Q: This site is a helical surface where hydrophobic side chains lie among charged ones. How does a binder cover the greasy parts without burying a charge that has no partner? The target is a bacterial DUF1844 domain-containing protein, and the binder is a nanobody, numbered sequentially along its chain.

Target: MQSYALSAAECTLLHQAAGMAGDRLSRHENDAGVRVMETLIAQLETQPAKVRLSELQREVLGKMLMNISYDLLQADEDGQSALAETLAERLFEDEQGETE

Starting nanobody: QVQLQESGGGLVQAGGSLRLSCAASGNLISRLAMGWYRQAPGKEREFVASISDKGSTDYADSVKGRFTISRDNAKNTVYLQMNSLKPEDTAVYYCAVSFFFPPIPGLDFDYWGQGTQVTVSS

Predicted structure:
């Protein structure tokens, strides 16, 4: 589990990513995965200053954020697309190298 | 924007080999699953092979042991080595990418190329 500080815009994007992940997991009859995403969605609806994510959640959500980023580019929403891509990179990256 | 360009198709005799390539453009392509589908005339598109961002592969039963999927992340390219080709392998072959992890063949591929024709003569 790792903690991520979120802006309001990042929280909105992550909420969308969790919804998309839940929909895909539902189509694959992965009920446990759906419940994980529903719990995360409920947390994000409070607009928290930060969120804790497991390695698996980071992987799934990072990929959904890439989907969002590509969709936003096709809709000419370049600023929001770049934000989604940057958030995806944060979720994909290993937090190693911090020395505090 | 993802763009996918297939190449390497053509006419080949049964028992022969072809290597298909798909060059992908897009940010963080190395974090996406890539795959191949094919569609013969009058048939539905069918799964051929996929490779995850971590290198795990999956194959349709009809091609196991004959086809090999691989990727080169430095070039953002996926390959399909097709050996021991049969006339029933004749189809348009499509490259695809998936944002979902883990991908489920046939359900989770989000962007597709225009395809390359493979024709296997007897």
């Amino acid at each position: 589990m790792q903690s991520y500080a979120l802006s309001a815009a990042e929280c909105t994007l992550l909420h969308q990513a969790a919804g998309m992940a839940g929909d895909r997991l539902s189509r694959h009859e992965n009920d446990a995965g759906v419940r994980v995403m529903e719990t995360l969605i409920a947390q994000l609806e409070t607009q928290p200053a930060k969120v804790r994510l497991s390695e698996l959640q980071r992987e799934v959500l990072g990929k959904m954020l890439m989907n969002i980023s590509y969709d936003l580019l096709q809709a000419d929403e370049d600023g929001q697309s770049a934000l989604a891509e940057t958030l995806a990179e944060r979720l994909f990256e290993d937090e190693q190298g911090e020395t505090e | 924007q993802v763009q996918l360009q297939e190449s390497g198709g053509g006419l080949v005799q049964a028992g022969g080999s072809l290597r298909l390539s798909c060059a992908a453009s897009g940010n963080l392509i190395s974090r996406l699953a890539m795959g191949w589908y094919r569609q013969a005339p009058g048939k539905e598109r069918e799964f051929v092979a996929s490779i995850s961002d971590k290198g795990s592969t999956d194959y349709a039963d009809s091609v196991k042991g004959r086809f090999t999927i691989s990727r080169d992340n430095a070039k953002n390219t996926v390959y399909l080595q097709m050996n021991s080709l049969k006339p029933e392998d004749t189809a348009v072959y499509y490259c695809a990418v998936s944002f979902f992890f883990p991908p489920i063949p046939g359900l989770d591929f989000d962007y597709w190329g225009q395809g390359t024709q493979v024709t296997v003569s007897s």

A: Comparing each mutant with the current lead, initially this nanobody, offers clues. All structures and outcomes here are computed, and none has been tested experimentally.

Q: In the binder, N27 hydrogen-bonds to target E85 and, through a backbone contact, Y70. L107 has no steady partner, and D110 forms a salt bridge with target R24. What do N27->L, L107->E and D110->G do?

A: Computed binding goes down sharply, and no reliable pose emerges. Removing two polar interactions may contribute, but the mutations cannot be judged separately.

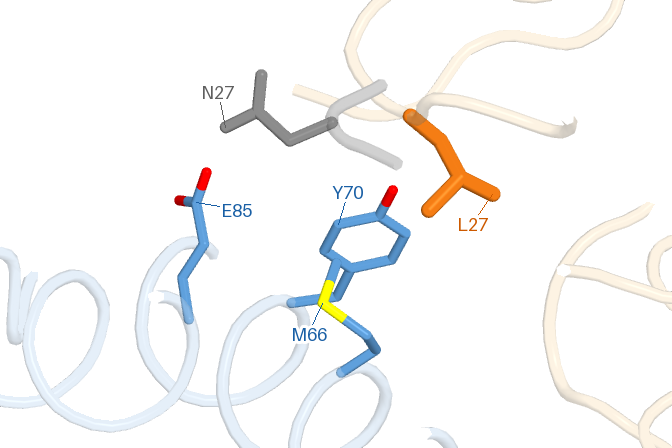
N27->L is overlaid on the lead's pose, with the old side chain gray, the new one orange, and target M66, Y70 and E85 blue. Throughout, dashed lines are the polar contacts of just the one model drawn; only those that persist from model to model count as bonds in the text.

Q: What about G26->S, L28->Y and D53->E? G26 grazes target Y70, L28 rests on target M66, E89 and F92, and D53 pairs with target K63 near E59.

A: They bring a large predicted loss, with no dependable placement. Tyrosine might be too bulky for the leucine's spot, though that is only one candidate.

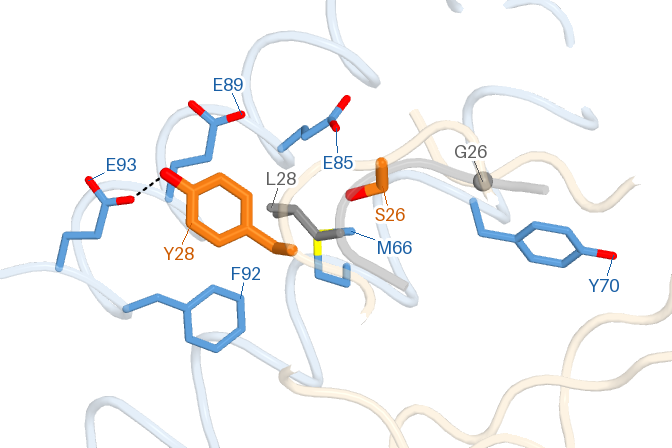
L28->Y and G26->S appear with target M66, Y70, E89 and F92.

Q: Binder G26 only brushes target Y70, while I104 lies against target H28. How does G26->D with I104->K fare?

A: Computed binding goes far down. The pose is uncertain, so contacts cannot show whether either new charge is responsible.

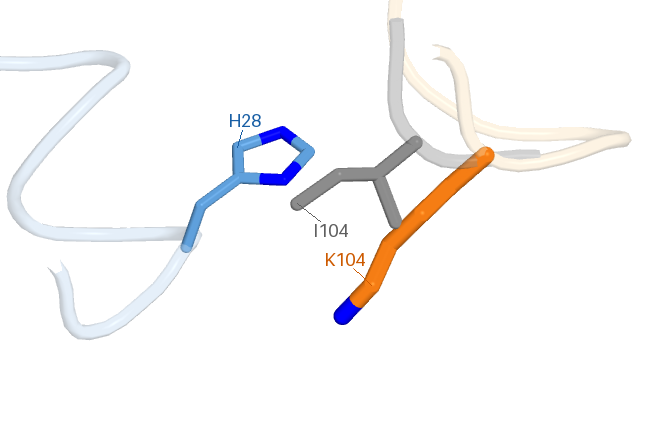
I104->K is shown beside target H28.

Q: And N27->Q alone, at the CDR1 residue bonded to target Y70 and E85?

A: The predicted loss is large, and the binder has no clear position. Glutamine keeps the amide but adds a carbon, suggesting that asparagine's exact size and shape matter.

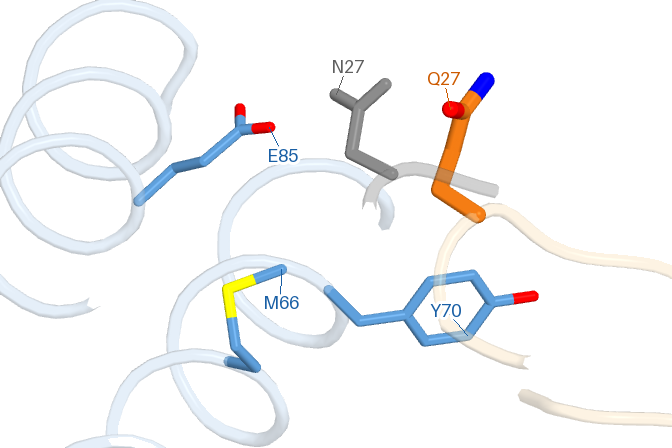
N27->Q appears near target M66, Y70 and E85.

Q: In CDR3, F101 leans on target E59 and K63. What follows from F101->D?

A: Computed binding goes down steeply, without a trustworthy pose. Plausibly this position needs a large hydrophobic group, and aspartate could also repel target E59.

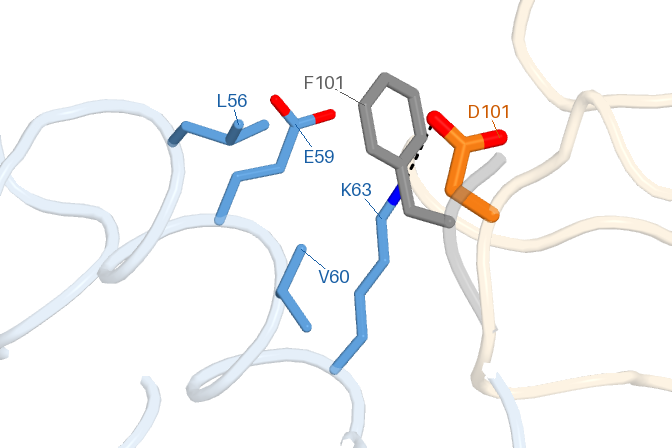
F101->D is drawn with target E59, V60 and K63.

Q: Binder Y111 touches target Y70 and Q74 and hydrogen-bonds to D71. What does Y111->I do?

A: Computed binding goes up, and this mutant becomes the current lead. I111 retains only the contact with target Y70. Binder N27 gains a hydrogen bond to target E89 and loses the backbone bond to Y70. A small resettling may help, but the contacts don't clearly explain the gain.

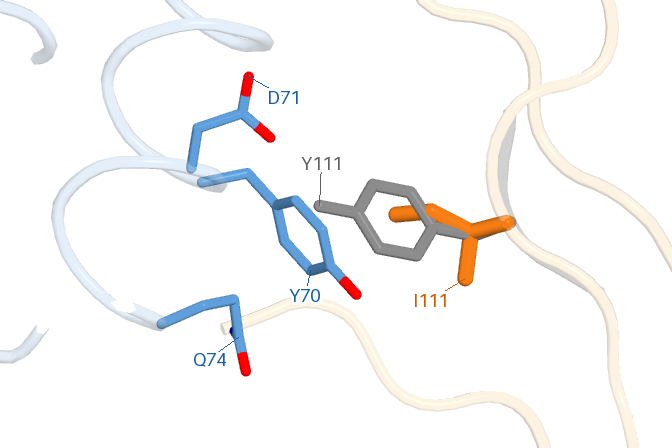
Y111->I is shown with target Y70, D71 and Q74.

Q: Consider L28->S, L32->G and D108->T. Both leucines contact target M66, with L28 also reaching E89 and F92. D108 hydrogen-bonds to target H28 and makes a backbone bond with R24.

A: A large predicted loss follows, and the pose is unresolved. Shrinking both leucines may uncover target M66, although D108 changes too.

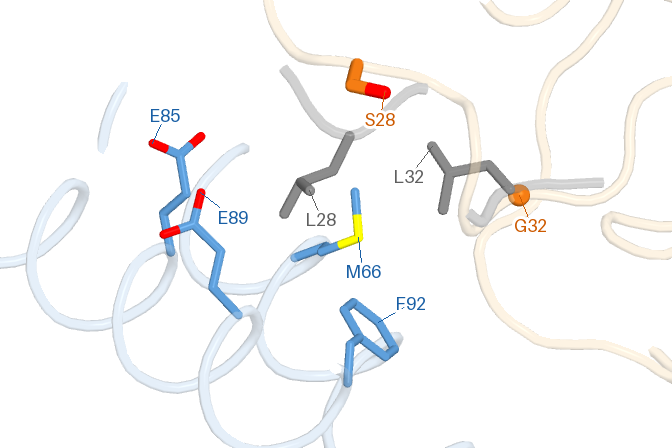
L28->S and L32->G are overlaid on the lead's pose near target M66, E89 and F92.

Q: What if only that partner of target H28 and R24 changes, through D108->N?

A: Computed binding goes down heavily, leaving no credible placement. The two side chains are similar in size, so the negative charge probably matters beside target R24 and H28.

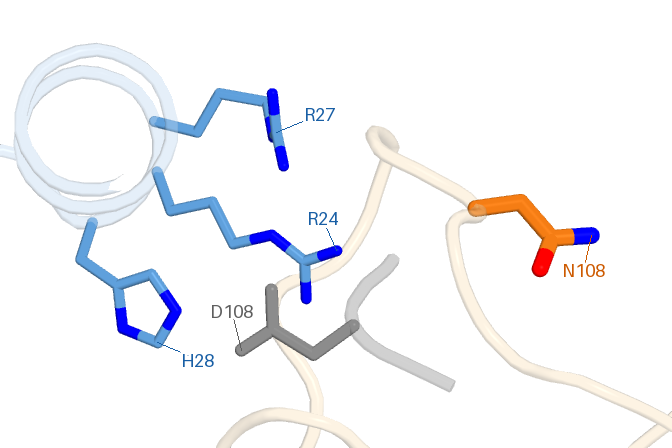
D108->N is overlaid on the lead's pose beside target R24, R27 and H28.

Q: Binder N27 now bonds to target E85 and E89, L32 touches target M66, and F99 covers target M66, N67 and Y70. How about N27->H, L32->Y and F99->Y?

A: The result is a large predicted loss with no settled pose. All three side chains grow, so crowding is possible.

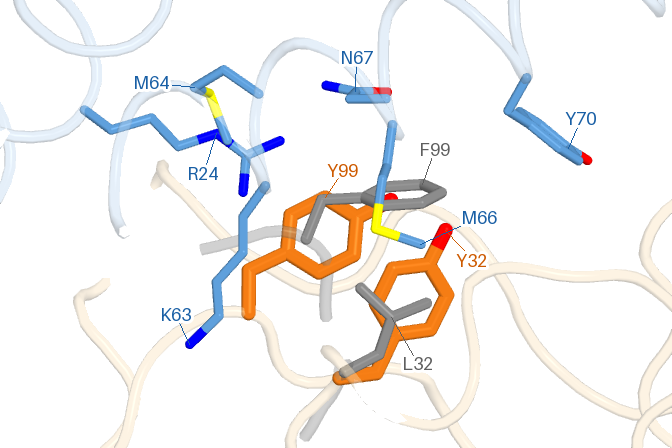
F99->Y and L32->Y are overlaid on the lead's pose by target M66, N67 and Y70.

Q: And L32->I, F99->M and D110->R, which alter the same two partners of target M66 plus the bridge to target R24?

A: Computed binding goes down sharply, and placement is unreliable. Arginine could repel target R24, or the reshaped hydrophobic residues could fit poorly.

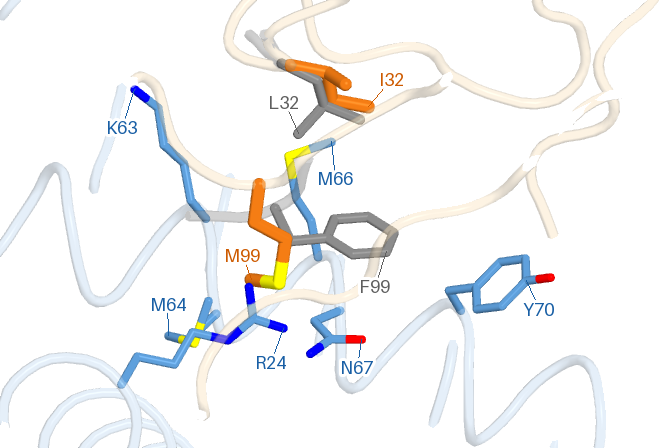
F99->M and L32->I are overlaid on the lead's pose near target M66, N67 and Y70.

Q: Binder L28 and R31 both touch target F92, and F100 nestles among target R24, L25, H28 and M64. What comes of L28->G, R31->F and F100->S?

A: They give a large predicted loss and no clear pose. Lost hydrophobic packing is a reasonable guess, but no single mutation can be blamed.

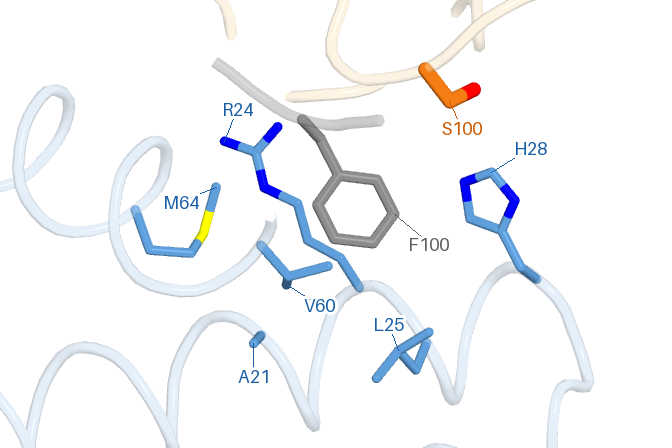
F100->S is overlaid on the lead's pose among target R24, L25, H28 and M64.

Q: Suppose F100->S, removing that same ring, comes with P102->I, where the proline scarcely reaches target H28?

A: That is a predicted gain, and both mutations join the current lead. S100 only skims target R24 and K63, but I102 presses against target R24 and H28, and binder F101 gains target A21, R24 and L25. The loop appears to rearrange, with F101 taking over much of the vacated patch.

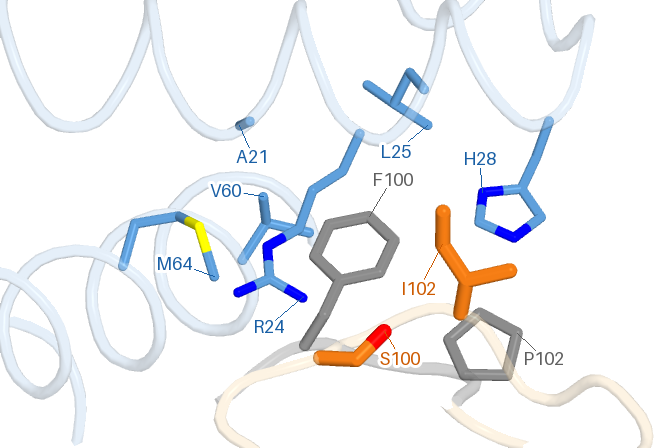
F100->S and P102->I appear with target A21, R24, L25 and H28.

Q: Binder R31 lies on target F92, I104 on target H28, and D110 bridges to target R24. What do R31->Y, I104->G and D110->Q do?

A: Computed binding goes up, making this the current lead. Y31 contacts target F92 and E93, G104 has no steady partner, and Q110 just brushes target R24, N67 and Y70. Aromatic packing may help, though the credit cannot be divided. The D110 salt bridge is evidently dispensable in this combination.

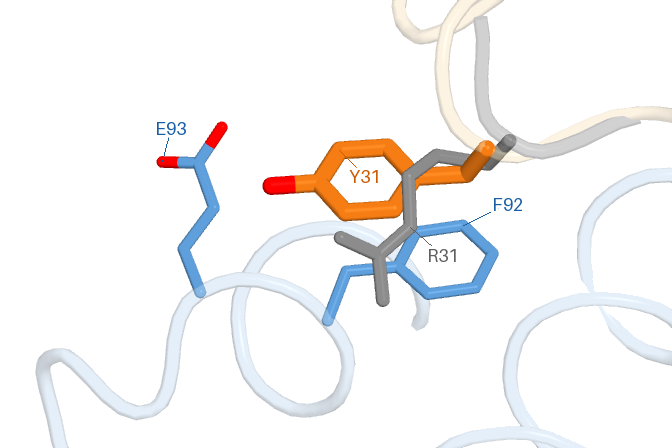
R31->Y is shown with target F92 and E93.

Q: What about Y31->F, F99->S and I102->V? Y31 meets target F92 and E93, F99 meets target M66, N67 and Y70, and I102 meets target R24 and H28.

A: The predicted loss is large, with no dependable pose. Each mutation trims a contacting side chain, which probably leaves too little packing.

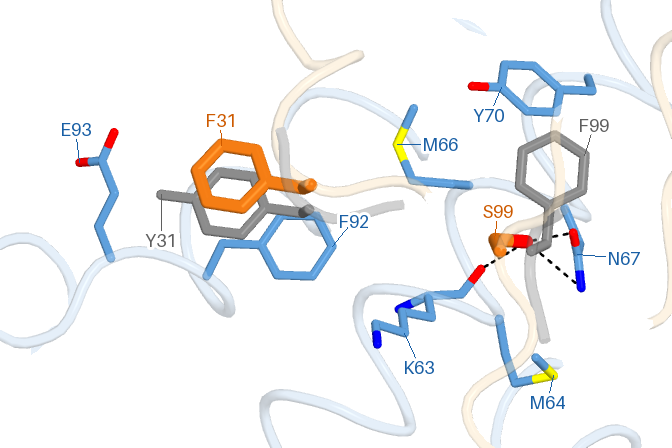
F99->S and Y31->F appear with target M66, N67, Y70, F92 and E93.

Q: In the current lead, N27 simply rests against target E85. How does N27->G fare?

A: Computed binding goes far down. G27 hardly reaches target E85, and binder L32 loses target M66. Asparagine may help shape CDR1, a job that flexible glycine would do poorly.

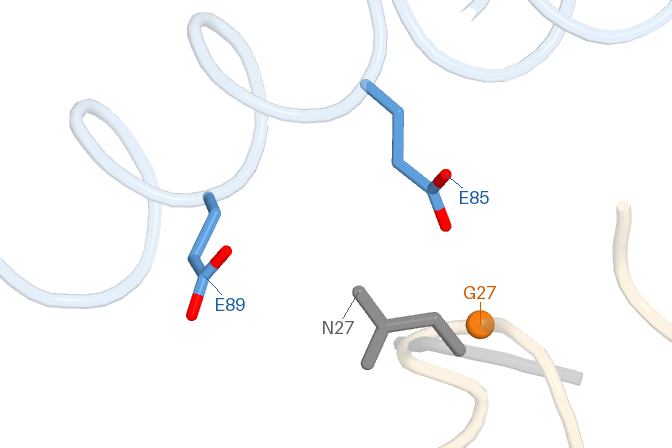
N27->G is drawn beside target E85 and E89.

Q: Binder F101 now sits among target A21, R24, L25, V60 and M64, and Y31 against target F92 and E93. What happens with Y31->F and F101->M?

A: There is a large predicted loss. F31 keeps target F92 but loses E93, and M101 keeps target R24, L25 and V60 but loses A21 and M64. Binder D108 gains a salt bridge to target R24, apparently too little to offset the reduced packing.

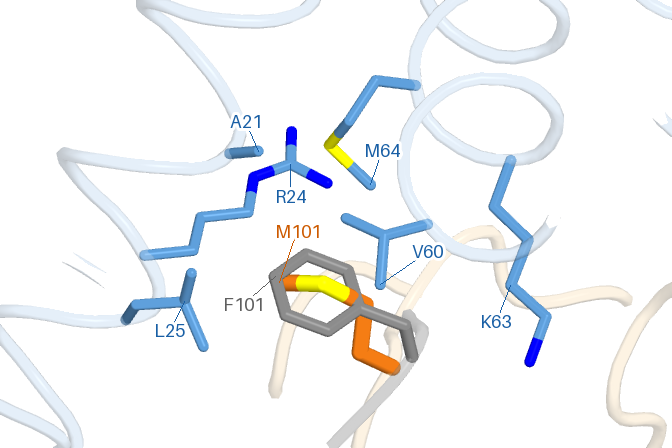
F101->M is shown among target A21, R24, L25, V60 and M64.

Q: And Y31->F with F99->S, changing the rings on target F92 and Y70 while keeping binder I102?

A: Computed binding goes down steeply, and the pose is uncertain. The pair therefore does harm without I102->V. Losing the F99 ring seems a likely cause, but Y31->F is not cleared.

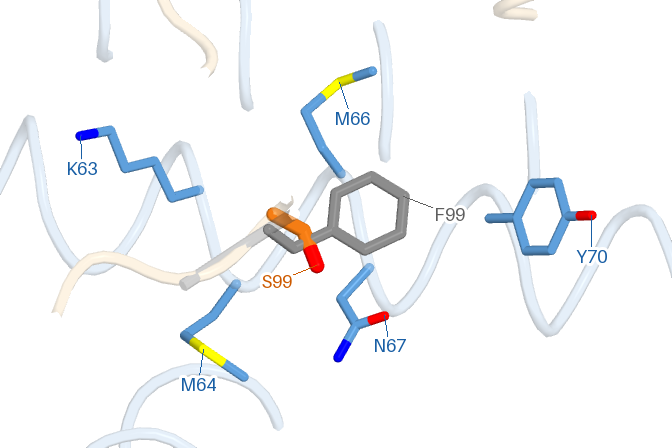
F99->S appears near target M66, N67 and Y70.

Q: What does F101->R do alone, where the ring contacts target A21, R24, L25, V60 and M64?

A: It causes a large predicted loss, with no reliable placement. A positive charge probably suits neither this mostly nonpolar patch nor target R24. The aspartate and methionine mutants also fit a preference for a large hydrophobic ring.

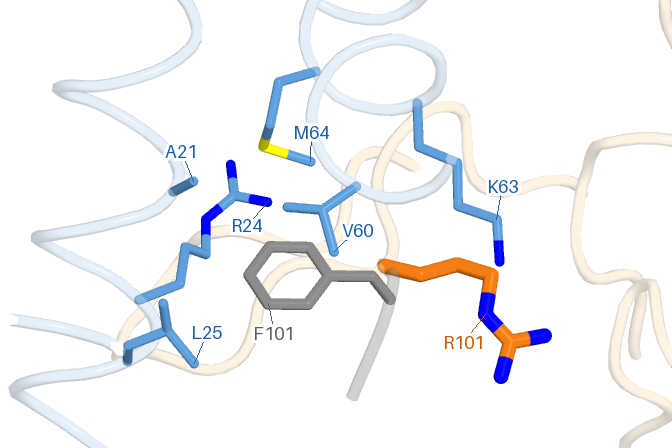
F101->R is overlaid on the lead's pose among target A21, R24, L25, V60 and M64.

Q: Binder L28 contacts target M66, E89 and F92, and I102 contacts target R24 and H28. How about L28->F with I102->K?

A: Computed binding goes down sharply. F28 keeps target M66 and E89 but trades F92 for E85, while K102 only grazes target H28. Binder N27 gains a hydrogen bond to target E85, and binder L32 loses target M66. The ring may displace CDR1, and target R24 may repel the lysine.

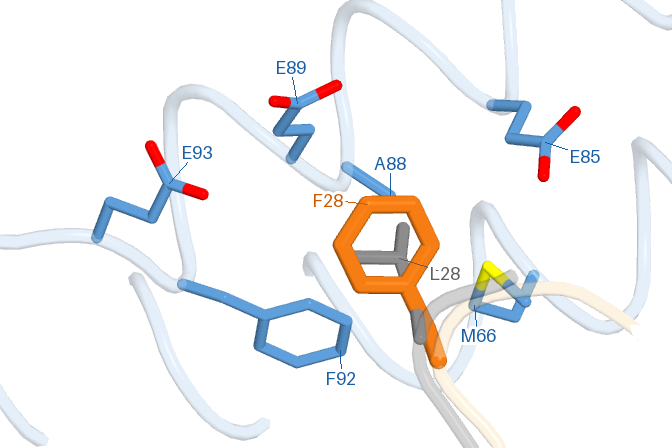
L28->F is drawn with target M66, E85, E89 and F92.

Q: Which design comes out best overall?

A: The one carrying R31->Y, F100->S, P102->I, I104->G, D110->Q and Y111->I. It shows a large predicted gain over the start, and its interface is modelled with confidence.

Final nanobody: QVQLQESGGGLVQAGGSLRLSCAASGNLISYLAMGWYRQAPGKEREFVASISDKGSTDYADSVKGRFTISRDNAKNTVYLQMNSLKPEDTAVYYCAVSFSFIPGPGLDFQIWGQGTQVTVSS

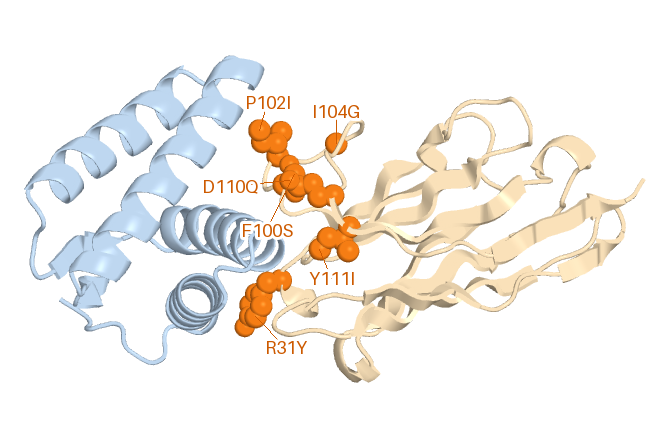
The whole final complex shows the target pale blue and the binder pale orange, with side chains that differ from the start as orange spheres.

Q: What does this target want from a binder?

A: The predictions favor well-fitted hydrophobic side chains. In CDR3, that means F101 in the patch around target L25, V60 and M64, F99 across target M66, N67 and Y70, and I111 on target Y70. A small S100 works alongside I102, which covers target R24 and H28. In CDR1, they favor L28 and L32 on target M66, and Y31 on target F92 and E93.

Among the binder's polar residues, they favor keeping N27 beside target E85 and the negative charge of D108. Binder D53 and K54 retain salt bridges to target K63 and E59, though their value is not isolated.

Single mutations argue against a charge at binder position 101, glutamine or glycine at 27, and neutralizing 108. Combined mutations suggest, less firmly, avoiding replacements for L28, L32 or F99, and a lysine at 102.